A protein surface rich in charged and polar side chains poses a chemical problem: water already solvates those groups well, so a binder must replace whatever it displaces. The site considered here mixes lysines, arginines, acids and threonines with a few hydrophobic residues, spread over loops, strands and helices. It belongs to a mitochondrial-like medium-chain acyl-CoA ligase, ACSF2, from Amphiura filiformis, and the sequence may cover just one domain. Every structure and binding change described here is computed, not measured.

Target sequence: MMDQAGFLTIKGRKKANILKEGVNLIPAELESVLYKHSKVHAAMVVGLPDERVGEEICACIRVDKTASPTEDEIREFCRGKVHTLLIPKYILFLDEFPTTTTGKFSLMEVTRIAKEKFNVE

Starting antibody Fv: VH: EVQLVQSGAEVKKPGESLKISCKGSGYTFTNYFISWVRQMPGKGLEWMGFIDPFDSKTNYAPSFQGQVTISADKSISTAYLQWSSLKASDTAMYYCARMKDPAYDTVLDSWGQGTLVTVSS VL: DIQMTQSPSSLSASVGDRVTITCRASQSIDDDLAWYQQKPGKAPKLLIYAADSLESGVPSRFSGSGSGTDFTLTISSLQPEDFATYYCQQDGSGSITFGQGTKVEIK

Binder residues are marked HC (heavy chain) or LC (light chain), and numbering is sequential along each chain. Each round makes one mutation in the parent sequence, meaning the best design so far, and only an improvement is carried forward.

Is HC F54V predicted to lose or gain affinity relative to the parent sequence?

Result: It loses a great deal of predicted affinity. In CDR-H2, HC Phe54 lies against target His41 and Arg62, both in strands, and against Asp64. With valine, the complex can no longer be modelled with confidence. A flat ring can cover histidine and arginine side chains, and a short, branched group probably cannot replace it.

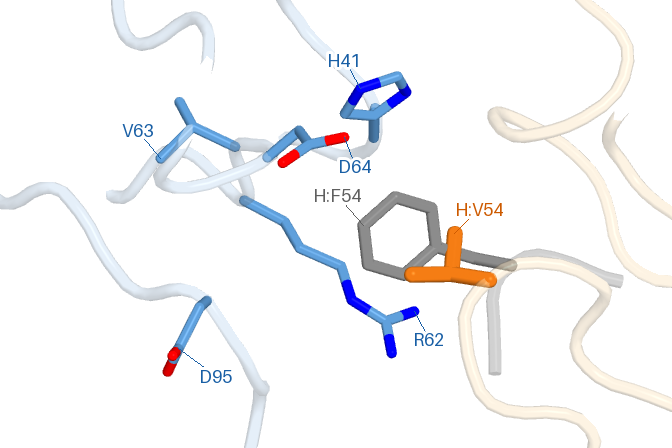
HC F54V near target His41, Arg62 and Asp64, with the old side chain gray, the new one orange and target residues blue. Each close-up shows one of several predicted models, with close polar atoms joined by dashes; only those that persist from model to model count as bonds in the text.

Is LC G94Y expected to increase the binder's affinity for the target?

Result: No; little change is expected. LC Gly94, in CDR-L3, only grazes target Thr102, and the much larger tyrosine merely brushes Thr101 and Thr102. Elsewhere, HC Tyr104 gains a contact with target Leu107 while HC Ala103 loses one with target Phe105. Bulk that forms no close contact appears to add little.

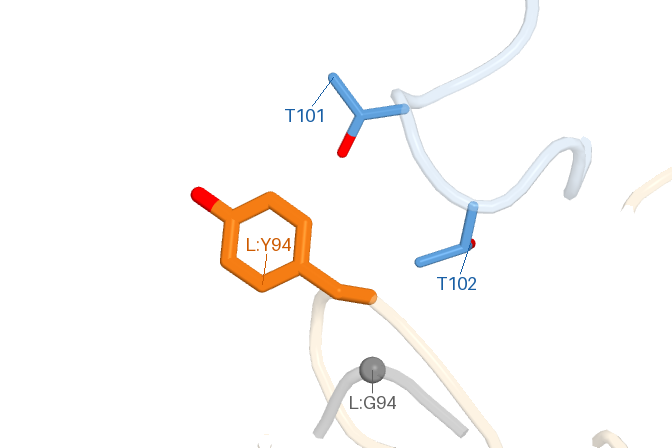
LC G94Y with target Thr101 and Thr102.

Could HC F54E cost the binder some of its modelled grip?

Result: Yes, the modelled grip loosens sharply. The ring's contacts with target His41, Arg62 and Asp64 give way to an uncertain binding arrangement. Glutamate could in principle pair with Arg62, but HC Asp52 already does, and Asp64 carries a like charge. As with valine, the missing ring is a plausible cause.

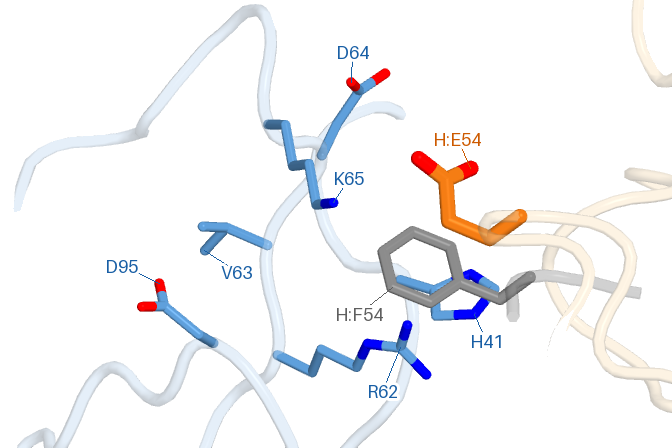
HC F54E with target His41, Arg62, Asp64 and Lys65.

What is the likely effect of HC Y104G?

Result: Likely no real change in binding. HC Tyr104, in CDR-H3, rests against target Arg13 and Lys15, whereas glycine makes no lasting contact. HC Phe50 picks up target Lys104, and HC Ala103 loses target Phe105. Despite its size, this tyrosine seems dispensable in the parent sequence.

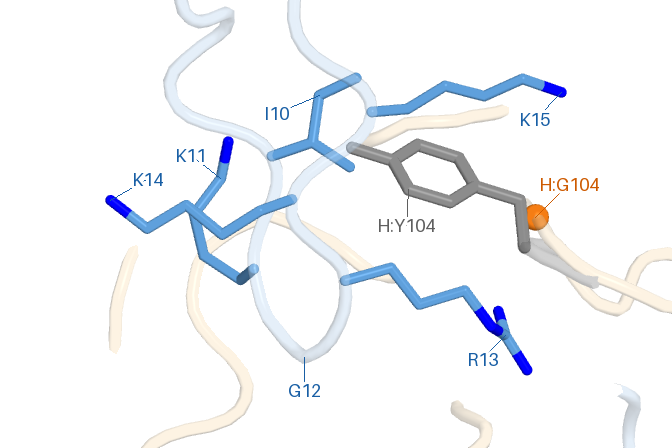
HC Y104G with target Arg13, Lys14 and Lys15.

Does the HC T30Y variant lose or gain predicted affinity?

Result: It loses predicted affinity. HC Thr30, in CDR-H1, hydrogen-bonds to target His41. Tyrosine leans on that histidine without making the bond, and HC Tyr104 gains a contact with target Glu31. The added surface apparently fails to make up for a small, well-placed polar group.

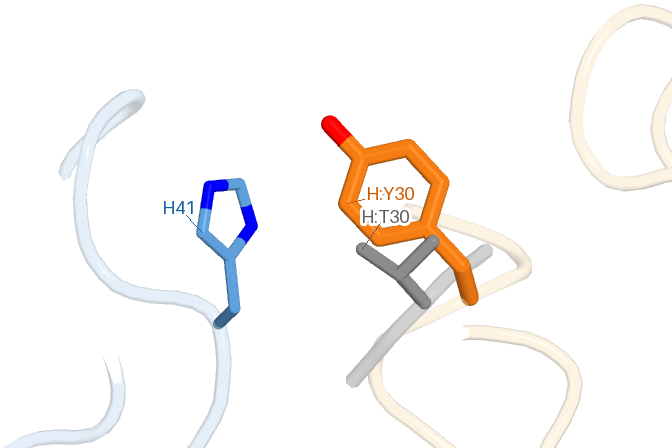
HC T30Y with target His41.

Should LC D31Q be expected to raise affinity?

Result: No; affinity is expected to stay about the same. LC Asp31, in CDR-L1, forms a salt bridge with target Lys14, which neutral glutamine gives up. Neighbouring LC Asp30 then pairs with target Lys15, while HC Tyr104 loses that lysine and HC Ala103 loses target Phe105. One salt bridge may simply be standing in for another.

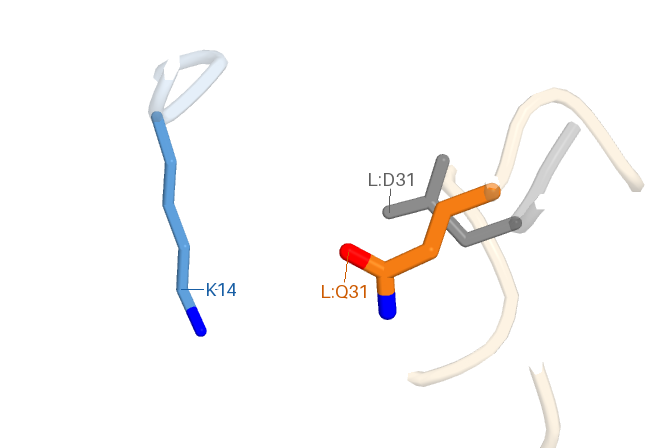
LC D31Q with target Lys14.

Could HC N59Q weaken the binder's predicted hold on the target?

Result: Yes, the predicted hold loosens. Asparagine and glutamine at this CDR-H2 position both touch target Thr101, Thr102 and Gly103 only lightly. Farther away, HC Asn31 loses its hydrogen bond to the backbone of target Tyr35. The longer amide may nudge the binder, but the local contacts do not explain the loss.

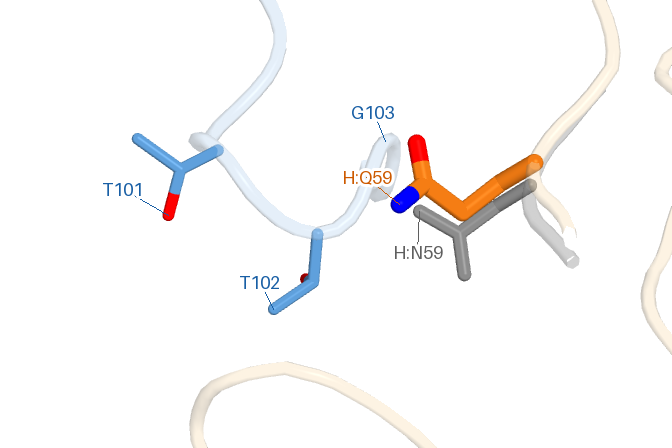
HC N59Q with target Thr101, Thr102 and Gly103.

What is HC F50N likely to do?

Result: Likely little to binding overall. HC Phe50, in CDR-H2, sits against target Gly103, while asparagine instead hydrogen-bonds to the backbone of target Thr102. The binder shifts, bringing HC Phe33 against Gly103 and LC Ile96 against Thr102. HC Asn31 loses its bond to target Tyr35, and HC Ala103 its contact with target Phe105. These gains and losses appear to cancel.

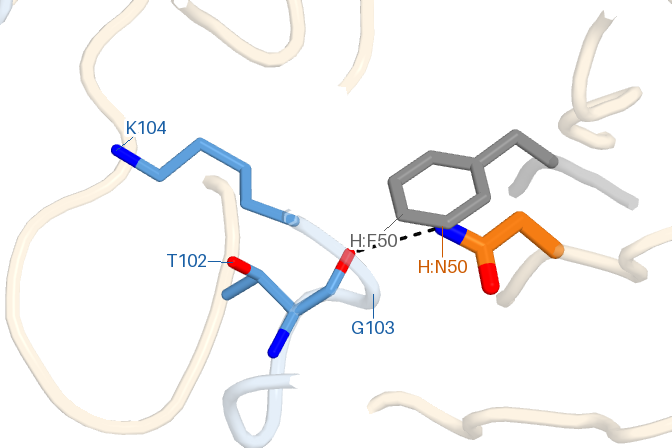
HC F50N with target Thr102, Gly103 and Lys104.

Is affinity predicted to rise or fall with HC F50Y?

Result: It is predicted to fall. Phenylalanine meets the target loop at Gly103, but adding a hydroxyl leaves no reliably modelled complex. Since the smaller asparagine is tolerated, the position may be short of room, though no contacts are available to confirm this.

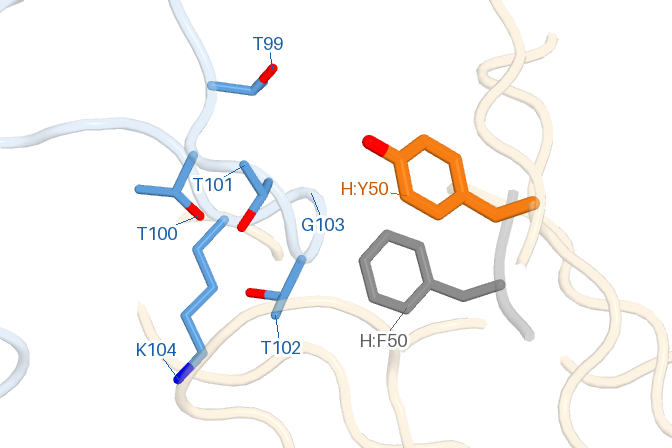
HC F50Y with the target loop from Thr99 to Lys104.

Is an increase in affinity expected from HC F54I?

Result: No; a large decrease is expected. With isoleucine replacing the ring that covers target His41, Arg62 and Asp64, the binder's placement again becomes uncertain. Isoleucine is strongly hydrophobic and larger than valine, which suggests that flat, aromatic shape matters here more than greasiness.

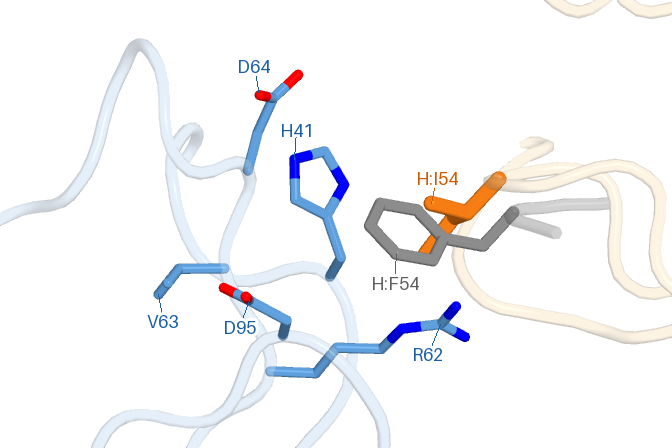
HC F54I with target His41, Arg62 and Asp64.

Might HC M99E cost the binder some of its computed grip?

Result: No, the computed grip tightens. HC Met99, at the base of CDR-H3, has no stable contact with the target, whereas glutamate forms a salt bridge with target Lys104. HC Phe33 and HC Phe50 also close against that lysine, and HC Thr106 turns a simple contact with it into a hydrogen bond. The gain probably comes from giving lysine both a countercharge for its tip and cover for its hydrocarbon stem. HC M99E joins the parent sequence.

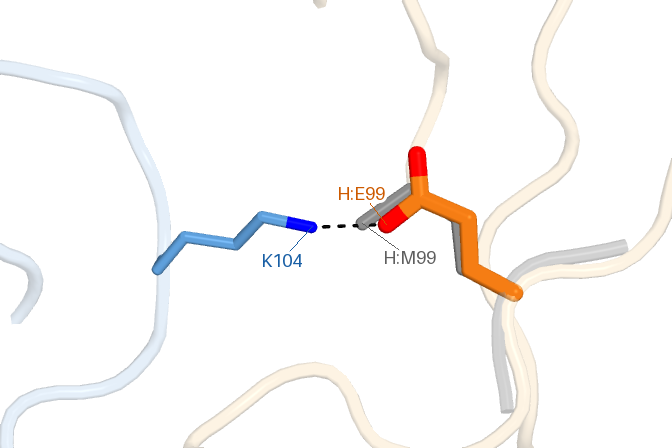
HC M99E with target Lys104.

What effect is HC F33D likely to have?

Result: Likely a loss in binding. HC Phe33, in CDR-H1, lies against target Lys104 and Phe105, and aspartate trades that for a salt bridge to Lys104. HC Tyr104 gains contacts with target Glu31 and Met44, but HC Thr30 and HC Asn31 lose their hydrogen bonds, and HC Asp101 loses a salt bridge with target Lys15. With HC Glu99 already paired to Lys104, a second acid seems worth less than the ring.

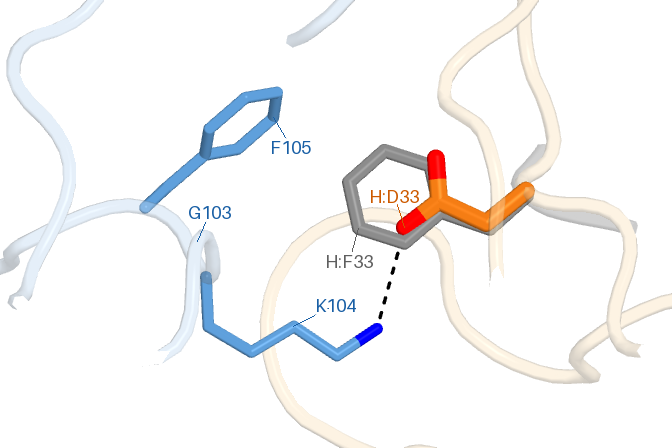
HC F33D with target Gly103, Lys104 and Phe105.

Relative to the parent sequence, does HC F54S gain or lose predicted affinity?

Result: It loses heavily in predicted affinity. In the current parent sequence, HC Phe54 covers target His41 and Arg62, and serine leaves the docking unresolved. A small polar group thus fares like the aliphatic and acidic ones, even with HC Glu99 in place.

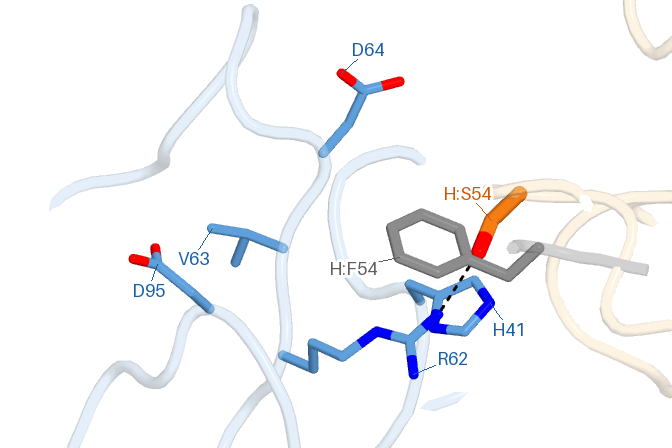
HC F54S with target His41, Arg62 and Asp64.

Is HC A103G expected to strengthen binding?

Result: No; essentially no change is expected. HC Ala103, in CDR-H3, nestles against target Met44 and Phe105, while glycine only skims target Lys104 and Phe105. The binder shifts, losing the backbone hydrogen bond between HC Pro102 and Phe105 along with the polar links of HC Thr30 and HC Asp101. HC Tyr104 reaches Met44 and hydrogen-bonds to target Glu31, which may compensate.

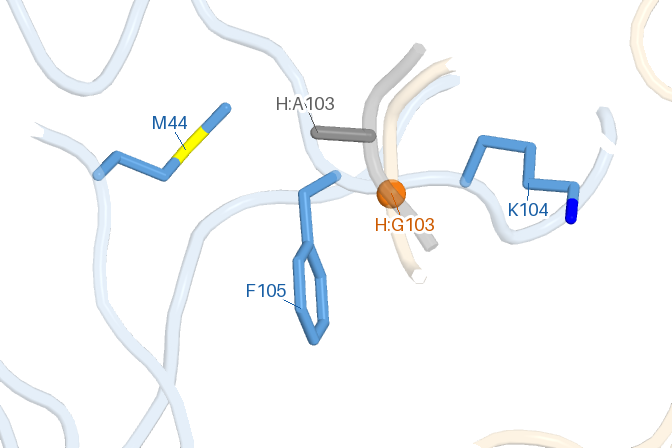
HC A103G with target Met44, Lys104 and Phe105.

Could HC F50A loosen the modelled grip on the target?

Result: No, the modelled grip tightens. HC Phe50 touches target Gly103 and Lys104, yet alanine makes no persistent contact. The binder moves so that HC Asn59 settles against Gly103, while HC Thr30 and HC Asn31 let go of target His41 and HC Phe33 leaves Lys104.

The contacts alone do not account for the gain. Extra room may let the target loop seat better, which would fit the loss with tyrosine. Asparagine is also smaller and makes no difference, but it is polar and was tried without HC Glu99. HC F50A is carried forward.

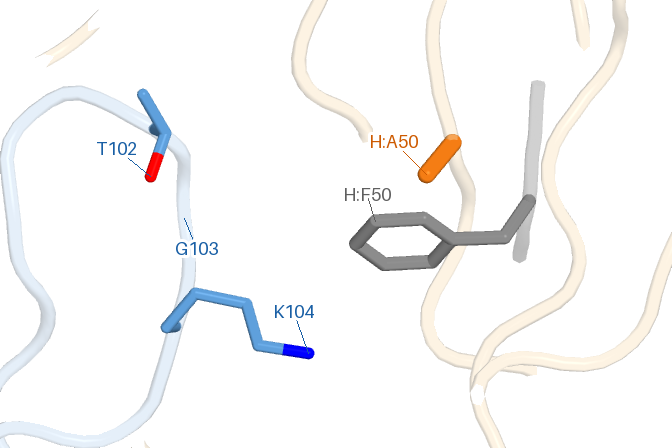
HC F50A with target Thr102, Gly103 and Lys104.

What is the likely effect of HC F54Y?

Result: Likely a gain in binding. Tyrosine keeps phenylalanine's contacts with target His41 and Arg62. Elsewhere, HC Phe33 returns to target Lys104, and LC Asp91 gains a hydrogen bond to target Thr102. The hydroxyl has no evident bonding partner, so its benefit is not directly explained, although a more polar ring may suit these polar surroundings. The mutation is kept.

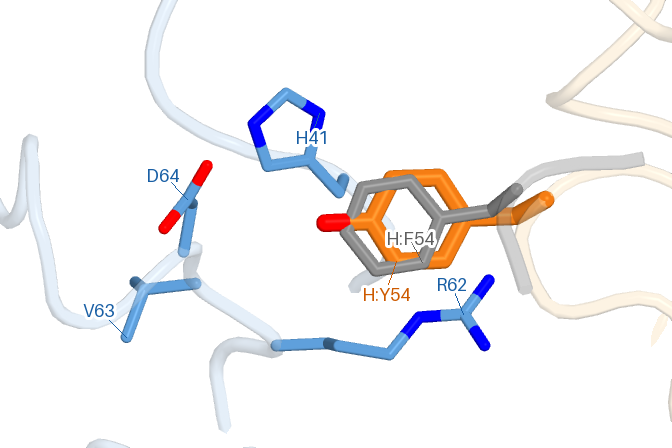
HC F54Y with target His41, Arg62 and Asp64.

The best design overall carries HC M99E, F50A and F54Y. It is predicted to bind far better than the starting antibody, with a confidently modelled interface.

Final sequence: VH: EVQLVQSGAEVKKPGESLKISCKGSGYTFTNYFISWVRQMPGKGLEWMGAIDPYDSKTNYAPSFQGQVTISADKSISTAYLQWSSLKASDTAMYYCAREKDPAYDTVLDSWGQGTLVTVSS VL: DIQMTQSPSSLSASVGDRVTITCRASQSIDDDLAWYQQKPGKAPKLLIYAADSLESGVPSRFSGSGSGTDFTLTISSLQPEDFATYYCQQDGSGSITFGQGTKVEIK

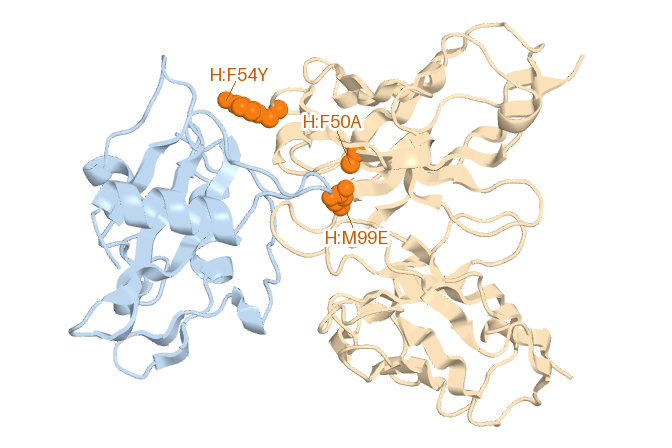
The whole final complex, with the target pale blue, the binder pale orange and side chains that differ from the start as orange spheres.

For this target, the predictions favor an aromatic ring at HC 54 against target His41 and Arg62, preferably tyrosine, with HC Asp52 and HC Asp55 pairing with the arginine. At target Lys104 and Phe105, they favor glutamate at HC 99 to meet the lysine's charge and phenylalanine at HC 33 to cover both residues. Beside the target's Thr101 to Gly103 loop, they favor compact side chains: alanine at HC 50 and asparagine at HC 59. In the final model, HC Asp101 and HC Asp105 also pair with target Arg13, and LC Asp32 with target Lys15, though none of these acids was tested by mutation.

The predictions argue against aliphatic, acidic or small polar replacements at HC 54, tyrosine at HC 30 or HC 50, glutamine at HC 59, and aspartate in place of the ring at HC 33. The single changes tried at HC 103, HC 104, LC 31 and LC 94 make little predicted difference, so a contact seen in a model is not necessarily one the binder needs.